How can one binder cover a greasy helix and also satisfy the charged surface beside it? That is the problem posed by this CheW-like domain-containing protein from Geminocystaceae. Its helical Ile9, Leu13, Leu17 and Phe21 share the site with strands and loops that mix Leu32 and Ile135 with Arg30, Arg50 and Arg77.

Target sequence: MSMSESVSISSKLEQLLPQLFENKDLRGDRYLRFQLDAGITALIPIDDVRESLLIDRDKITPVPKMSPFIMGAINSRDRVFLVMDLPLLVNLTPISAYAREHNLVVVNIAPFIPDNSSHSSELWLGLAVHKIEGITRTEQKPIKDDSSTPLFSEKSLDEYIYGWIIEQNQTLAVLDLVKIVKKSF

Starting nanobody: EVQLVESGGGLVQPGGSLRLSCAASGFSIDSNDIIGWVRRAPGKGEELVAYIDLEDGSTWYADSVKGRFTISADISKNTAYLQMNSLRVEDTAVYYCARIILLDGFDFLDLYWGQGTLVTVSS

Here is the predicted structure of the unmutated complex.
Amino acid sequence: MSMSESVSISSKLEQLLPQLFENKDLRGDRYLRFQLDAGITALIPIDDVRESLLIDRDKITPVPKMSPFIMGAINSRDRVFLVMDLPLLVNLTPISAYAREHNLVVVNIAPFIPDNSSHSSELWLGLAVHKIEGITRTEQKPIKDDSSTPLFSEKSLDEYIYGWIIEQNQTLAVLDLVKIVKKSF
Amino acid sequence: EVQLVESGGGLVQPGGSLRLSCAASGFSIDSNDIIGWVRRAPGKGEELVAYIDLEDGSTWYADSVKGRFTISADISKNTAYLQMNSLRVEDTAVYYCARIILLDGFDFLDLYWGQGTLVTVSS
Repeated sequence: MSMSESVSISSKLEQLLPQLFENKDLRGDRYLRFQLDAGITALIPIDDVRESLLIDRDKITPVPKMSPFIMGAINSRDRVFLVMDLPLLVNLTPISAYAREHNLVVVNIAPFIPDNSSHSSELWLGLAVHKIEGITRTEQKPIKDDSSTPLFSEKSLDEYIYGWIIEQNQTLAVLDLVKIVKKSF
Repeated sequence: EVQLVESGGGLVQPGGSLRLSCAASGFSIDSNDIIGWVRRAPGKGEELVAYIDLEDGSTWYADSVKGRFTISADISKNTAYLQMNSLRVEDTAVYYCARIILLDGFDFLDLYWGQGTLVTVSS
């Protein structure tokens, strides 16, 4: 069930409020969880995420003379921002050119742009991903020694990893937006 | 790391006024945020009181507080406020500030909660 514009925030909040209140004292950091490739699950801290979008590929306007992993630009919520093929950037399976819709994780990269002459606190970047899985919460701090994660040491993926979270035999890659921005711009 | 800290609660007589503050840290309140207030009276359930959508400045209020309460935000101070006028005994509750996280593509709704501040309305 999607939350359409016809379903008000107040109605949804009132419906969920007992559950949300019961869980308010749960500890741990929250991450958006998504698939970078088959068997490779990544995390971005929820505080860096601004939106998730399922967007028609025709809404992405190609921009000439950009890096191969830049799919184009999009206008959403009165903002224009670039869309990046995140799996392609990290040398994994690219977003399919044949898919009619793309899953975008929209992040704020303004803190990671040095000498931002516009002084903007918000600068959006859309990260196209294969599948968005939801929110995960954990008290575990990311492990930064990647010598113990051989299945997930893909060639260039380590360049974009802040650290690893291990949950029940599943290894989750916490992405480093600083590194993604530096390699992309 | 995201924290919301409420202040301004206390004891006030019926008909009086209080201003609650919600100071944010670990994120900057900006035009993409929705900030709200929830209250819980002793022995009662949770009630959504108000929220403000900073994208367009639109507000929502529960019927029980309309005309008496005003929600606002000051981005430069990274703080949201709830002005409570004409207070009644039934407004007695712990008031929690919350940042509302809505990810439409996932039908996801969650809250970052503050710690709460007690408001007691009594003669």

All structures and binding effects here are computed predictions, not laboratory measurements. Numbering runs sequentially along each chain rather than by an antibody scheme. Substitutions are always in the binder, and the residues they touch are the target's. Each mutant is built from and compared with the baseline, the best design so far.

## Mutant 1

Q: What happens on changing aspartate 30 to leucine, asparagine 32 to phenylalanine and aspartate 104 to proline? The originals respectively sit near like-charged Glu122, rest on Trp124 and graze Ser52.

A: Predicted binding is about the same, so the baseline stays. Leu30 meets Arg50 and Glu122, Phe32 adds Arg77, and Pro104 lies against Ser52 and Leu53. Strand contacts lost elsewhere may offset these gains.

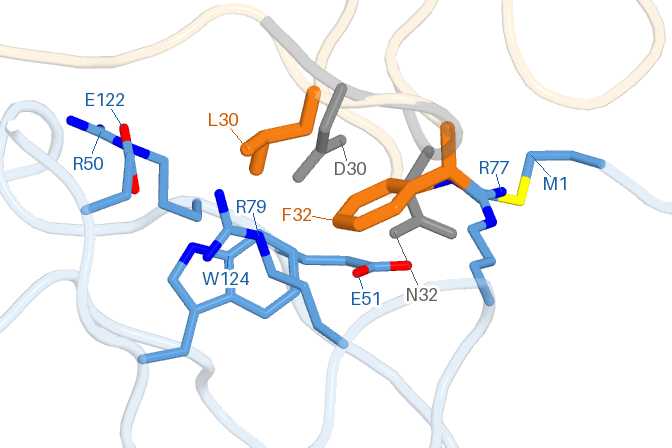
Aspartate 30 to leucine and asparagine 32 to phenylalanine near target Glu122 and Trp124, with old side chains gray (overlaid on the new pose), new ones orange and target residues blue. These views use one predicted model apiece and draw its polar contacts as dashes; the text follows the consensus of the predictions, so the two can differ.

## Mutant 2

Q: Binder Tyr51 touches Ile9 and Ser10, Leu102 touches Ile9, and Leu109 touches Lys12, Leu13 and Leu16. What about tyrosine 51 to lysine, leucine 102 to tyrosine and leucine 109 to valine?

A: The set is computed to be neutral and is dropped. Lys51 loses a hydrogen bond to Ser10's backbone and Val109 loses Leu16, but enough helix packing probably survives.

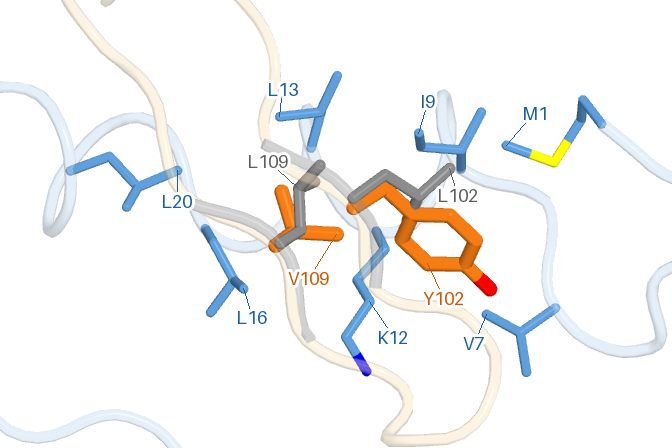
Leucine 109 to valine and leucine 102 to tyrosine beside target Ile9, Lys12 and Leu13.

## Mutant 3

Q: How does aspartate 30 to tyrosine, near Glu122, fare alongside leucine 103 to alanine, where CDR3 leans on Glu51?

A: This mutant is predicted to bind worse. Tyr30 reaches Arg79, while Ala103 only brushes Ser52. A methyl group may cover the strand poorly, though either substitution could be responsible.

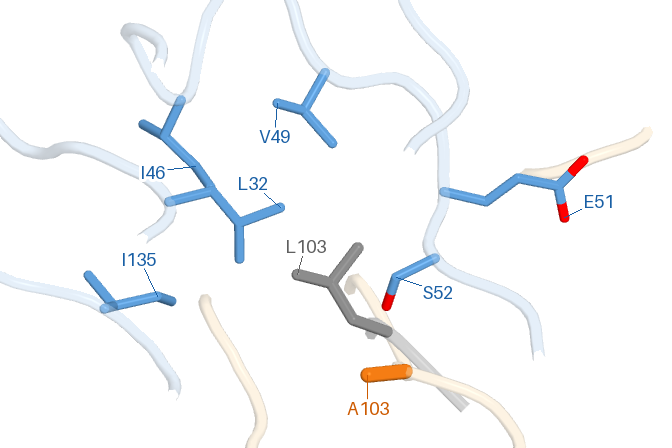
Leucine 103 to alanine near target Glu51, Ser52 and Ile135.

## Mutant 4

Q: Binder Ser31 has no lasting contact, while Tyr112 lies against Arg30 and hydrogen-bonds to Asp47. What follows from serine 31 to arginine and tyrosine 112 to phenylalanine?

A: Predicted binding hardly moves, and the baseline stands. Arg31 finds no partner, and Phe112 merely grazes Arg30, suggesting the hydroxyl's bond is dispensable.

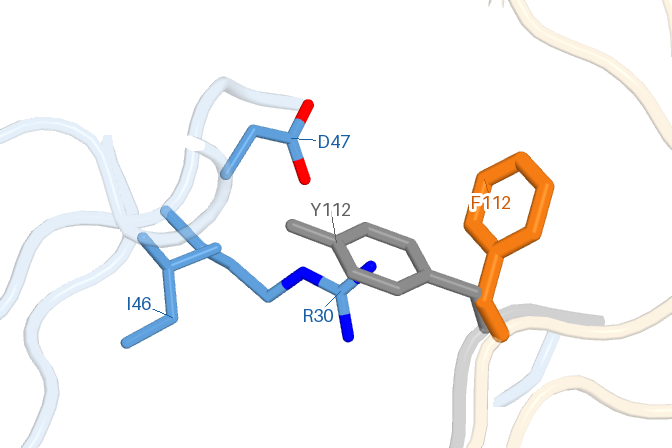
Tyrosine 112 to phenylalanine beside target Arg30 and Asp47.

## Mutant 5

Q: What about phenylalanine 106 to threonine, aspartate 107 to proline and tyrosine 112 to isoleucine? These CDR3 residues respectively cover Ser52 and Ile132, pair with Lys12, and contact Arg30 and Asp47.

A: The combination is computed to be strongly unfavorable. No reliable pose emerges, so contacts cannot explain it; proline might distort the loop.

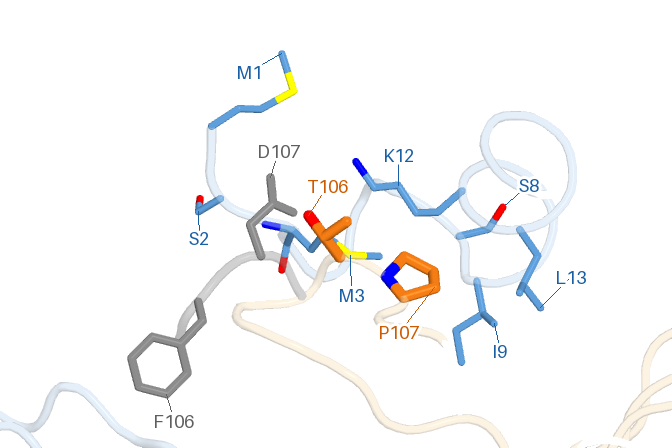
Aspartate 107 to proline and phenylalanine 106 to threonine, laid onto the earlier pose near target Ile9 and Lys12.

## Mutant 6

Q: Binder Leu103 touches Glu51, Phe106 touches Ser52 and Ile132, and Asp107 pairs with Lys12. How do leucine 103 to phenylalanine, phenylalanine 106 to valine and aspartate 107 to asparagine fare?

A: They are predicted to bind much like the baseline, which stays. Phe103 reaches hydrophobic Leu32, Ile46 and Ile135, Val106 meets Val7, and Asn107 gives up the salt bridge. Gains and losses may cancel.

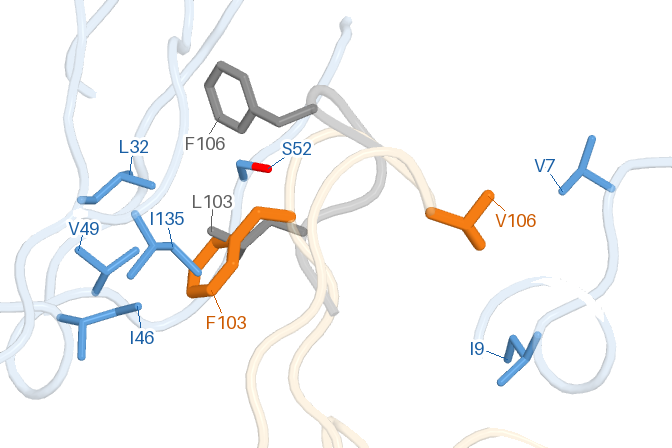
Leucine 103 to phenylalanine and phenylalanine 106 to valine with target Val7, Leu32 and Ile135.

## Mutant 7

Q: What comes of asparagine 32 to aspartate, glycine 105 to glutamine and aspartate 110 to tryptophan? The originals respectively touch Trp124, skim Ser52 and pair with Arg30.

A: Little changes in computed binding, and none is kept. Asp32 pairs with Arg79, Gln105 hydrogen-bonds to Leu54's backbone, and Trp110 covers Arg30 and Ile135, perhaps just repaying the lost salt bridge.

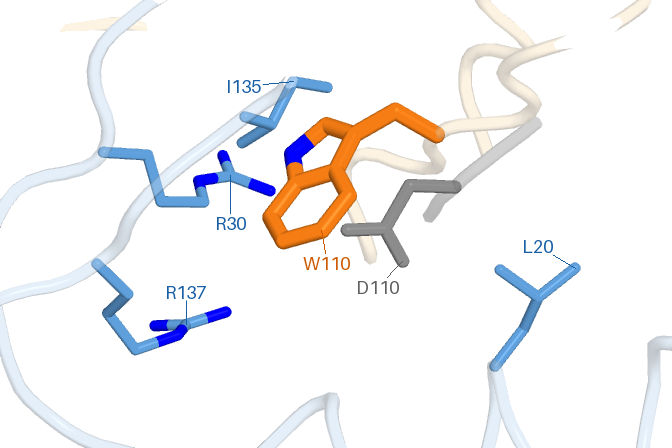
Aspartate 110 to tryptophan beside target Arg30 and Ile135.

## Mutant 8

Q: Binder Leu109 rests on Lys12, Leu13 and Leu16, and Tyr112 contacts Arg30 and Asp47. What about leucine 109 to isoleucine with tyrosine 112 to arginine?

A: The pair is computed to be neutral, leaving the baseline in place. Ile109 keeps the same partners. Arg112 forms a salt bridge with Asp47, possibly offset by repulsion from Arg30.

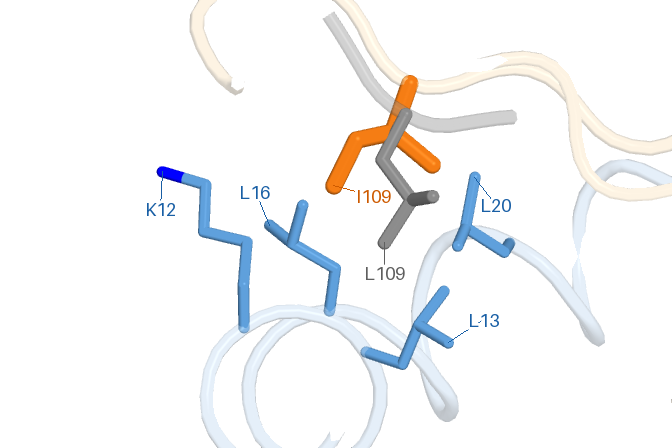
Leucine 109 to isoleucine against target Lys12, Leu13 and Leu16.

## Mutant 9

Q: Binder Glu55 pairs with Arg77 and Asp110 with Arg30, while Leu111 covers Leu13 and Leu20. How do glutamate 55 to tyrosine, aspartate 110 to glutamate and leucine 111 to tryptophan fare?

A: The mutant is predicted to bind worse. Its pose is too uncertain to read, so crowding of the helix by tryptophan is only a guess.

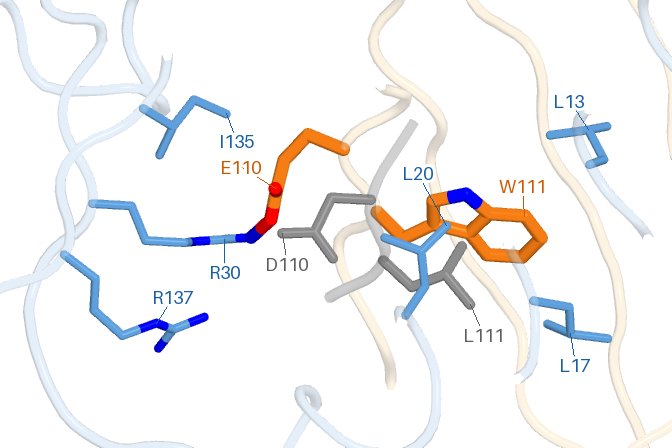
Leucine 111 to tryptophan and aspartate 110 to glutamate near target Leu13, Leu20 and Arg30.

## Mutant 10

Q: What follows from asparagine 32 to serine and tyrosine 51 to methionine? The asparagine touches Trp124; the CDR2 tyrosine covers Ile9 and Ser10, bonding to the latter's backbone.

A: This mutant is predicted to bind better and becomes the baseline. Ser32 hydrogen-bonds to Arg50 and, through its backbone, Arg77, while binder Asp30 and Asp33 gain salt bridges to Arg50. Met51 keeps the helix packing. A smaller residue may let CDR1 approach the arginines, but neither substitution is tested alone.

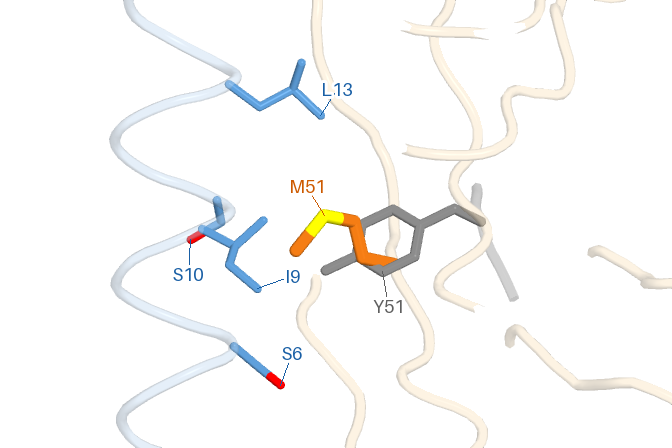
Tyrosine 51 to methionine beside target Ile9 and Ser10.

## Mutant 11

Q: Binder Ile34 grazes Ile9 and Arg77, and Leu103 now touches Leu32, Ser52 and Ile135. What about isoleucine 34 to leucine and leucine 103 to phenylalanine?

A: Predicted binding stays level, and neither is retained. Leu34 meets Met1, and Phe103 adds Ile46 and Val49. CDR1 loses bonds to Arg50, which may cancel the gain.

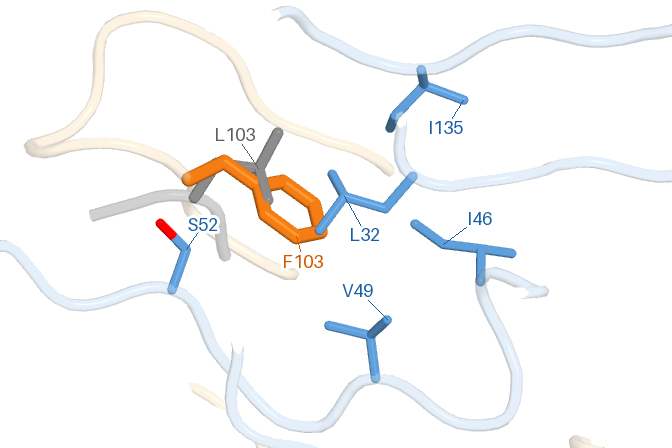
Leucine 103 to phenylalanine among target Leu32, Ile46 and Val49.

## Mutant 12

Q: Binder Glu55 pairs with Arg77 near acidic Asp78, Phe106's backbone bonds to Lys12, and Asp110 pairs with Arg30. What comes of glutamate 55 to tyrosine, phenylalanine 106 to valine and aspartate 110 to asparagine?

A: Together they are computed to be favorable, and all join the baseline. Tyr55 lies against Arg77, Val106 has no stable partner, and Asn110 hydrogen-bonds to Arg30. Relief of repulsion from Asp78 may contribute, though the credit cannot be divided.

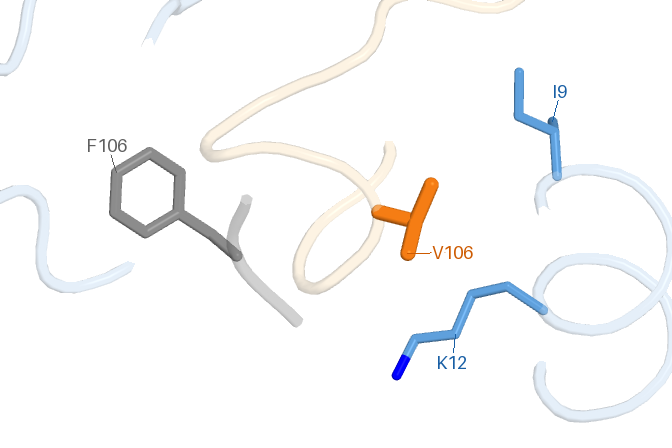
Phenylalanine 106 to valine near target Ile9 and Lys12, with the old binder laid onto the new pose.

## Mutant 13

Q: How do serine 58 to asparagine and leucine 109 to threonine fare? The serine bonds to Met1's backbone, and the leucine rests on Lys12 and Leu13.

A: The result is predicted to bind worse. Asn58 preserves the bond, but Thr109 only skims the helix. Since valine and isoleucine are tolerated there, polarity is a plausible cause.

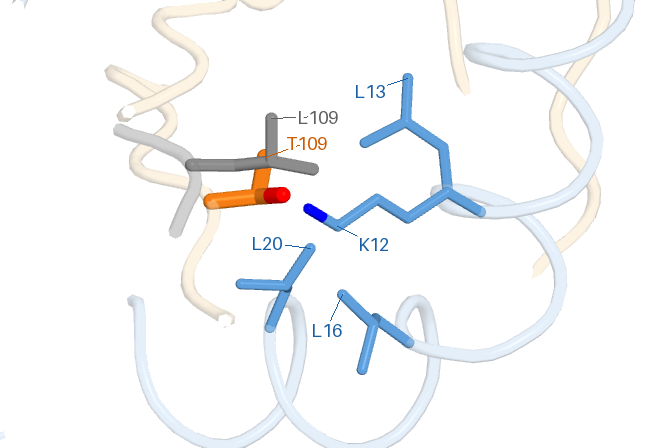
Leucine 109 to threonine facing target Leu13, Leu16 and Leu20.

## Mutant 14

Q: What about tyrosine 55 to isoleucine, against Arg77, with serine 58 to arginine, at Met1's backbone?

A: This mutant is predicted to bind far worse. Ile55 still touches Arg77, Arg58 trades its hydrogen bond for contact with Met3, and binder Trp60 loses its bond to Ser10. The long arginine may unseat CDR2.

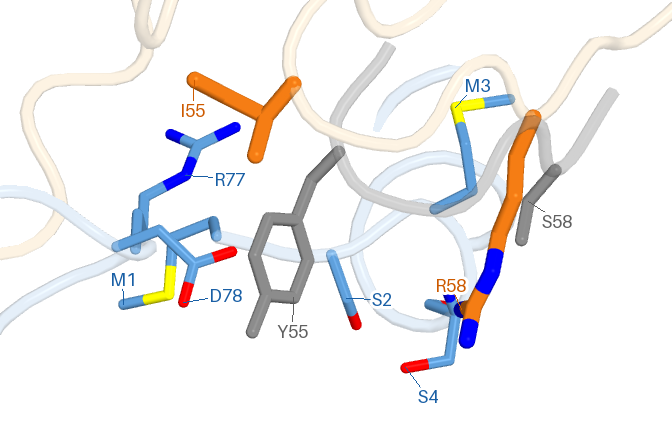
Tyrosine 55 to isoleucine and serine 58 to arginine near target Met3 and Arg77.

## Mutant 15

Q: Binder Met51 covers Ile9 and Ser10, and Leu103 currently touches Glu51 and Ile135. What follows from methionine 51 to tryptophan and leucine 103 to tyrosine?

A: The pair is computed to be unfavorable. Trp51 touches Ser6 and Ile9 and bonds to Ser10, while Tyr103 exchanges Ile135 for Ser52. Lost hydrophobic packing may matter, but the contacts give no clear explanation.

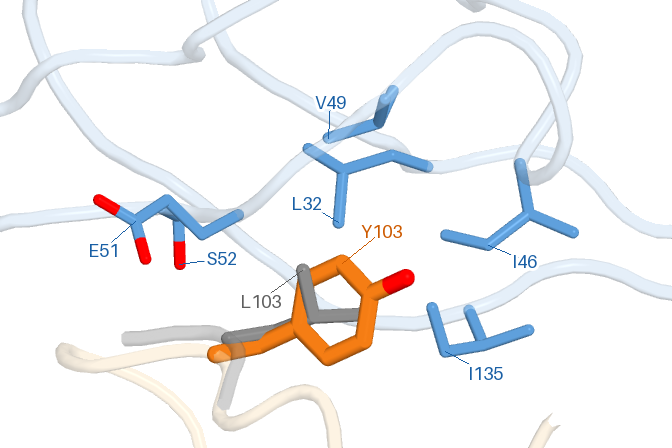
Leucine 103 to tyrosine near target Glu51, Ser52 and Ile135.

## Mutant 16

Q: What happens with phenylalanine 27 to histidine, just touching Glu122, and methionine 51 to phenylalanine, over Ile9 and Ser10?

A: Much worse binding is predicted. His27 bonds to Arg50, and Phe51 adds Ser6 and Leu13, while binder Leu111 loses Leu13. A rigid ring may displace the helix, though the contacts hardly explain so large an effect.

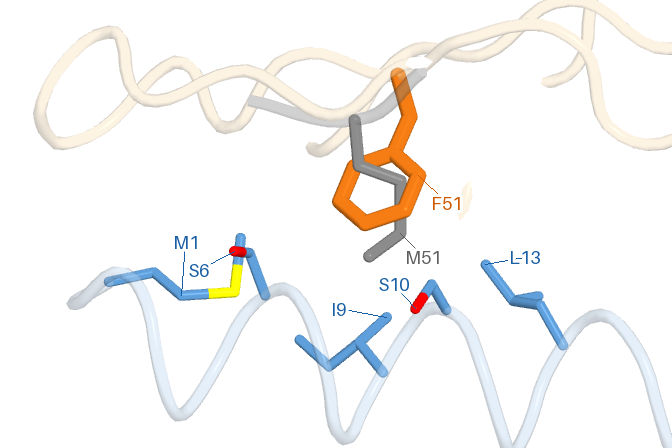
Methionine 51 to phenylalanine beside target Ser6, Ile9 and Leu13.

## Mutant 17

Q: Binder Asp30 now pairs with Arg50 and Arg79, and Met51 covers Ile9 and Ser10. How do aspartate 30 to tryptophan and methionine 51 to threonine fare?

A: They are computed to be unfavorable. Trp30 only brushes Arg79, and Thr51 scarcely reaches Leu13. Lost salt bridges and lost packing could both contribute.

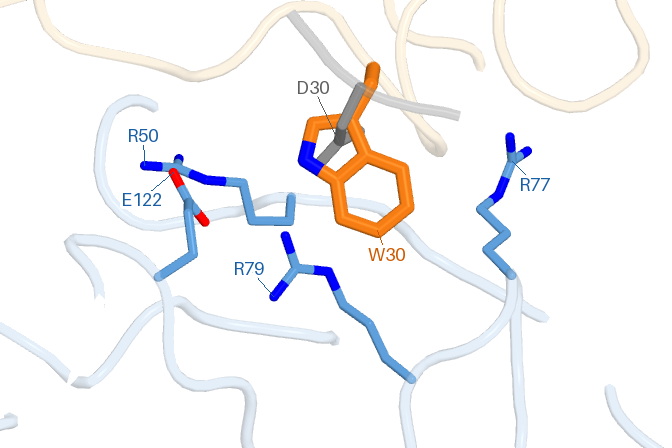
Aspartate 30 to tryptophan near target Arg50 and Arg79.

## Mutant 18

Q: What about leucine 102 to aspartate, against Ile9, with leucine 103 to phenylalanine, against Glu51 and Ile135?

A: The mutant is predicted to bind better and becomes the baseline. Asp102 keeps Ile9 and forms a salt bridge with Lys12. Phe103 adds Leu32, Ile46, Val49 and Ser52, and its backbone bonds to Lys12. Because earlier Phe103 mutants are computed to be neutral, the ring may need this partner.

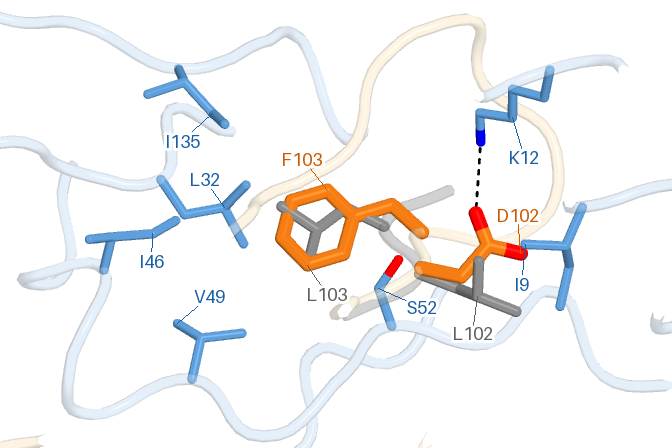
Leucine 102 to aspartate and leucine 103 to phenylalanine with target Lys12, Leu32 and Ile135.

## What the predictions favor

Mutant 18 is the best design, predicted to bind far better than the start, with a confidently modelled interface. It carries Ser32, Met51, Tyr55, Asp102, Phe103, Val106 and Asn110.

Final sequence: EVQLVESGGGLVQPGGSLRLSCAASGFSIDSSDIIGWVRRAPGKGEELVAMIDLYDGSTWYADSVKGRFTISADISKNTAYLQMNSLRVEDTAVYYCARIIDFDGVDFLNLYWGQGTLVTVSS

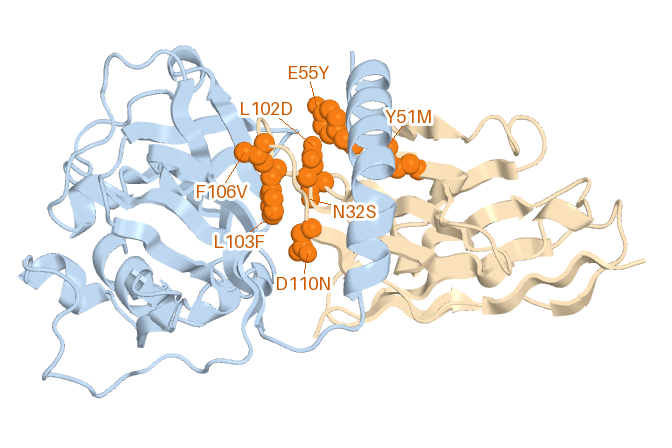
The final complex, with the target pale blue, the binder pale orange and substituted side chains as orange spheres.

Along the target helix, the predictions favor hydrophobic cover from binder Val38, Leu48, Ile100, Leu111 and Trp113, with flexible methionine at 51 and an aliphatic residue at 109. For the hydrophobic patch around target Leu32 and Ile135, they favor binder Phe103, beside an Asp102 that pairs with target Lys12.

Near target Arg50 and Arg79, they favor binder acids at 30 and 33 with a small serine at 32. Target Arg77 and Arg30 accept neutral partners in binder Tyr55 and Asn110.

Since substitutions always come in groups, the cautions are inferences. In the binder, the predictions discourage aromatics at 30; tryptophan, phenylalanine or threonine at 51; larger residues at 58; alanine or tyrosine at 103; and threonine at 109. Proline at 107 and tryptophan at 111 are also suspect, with less certainty.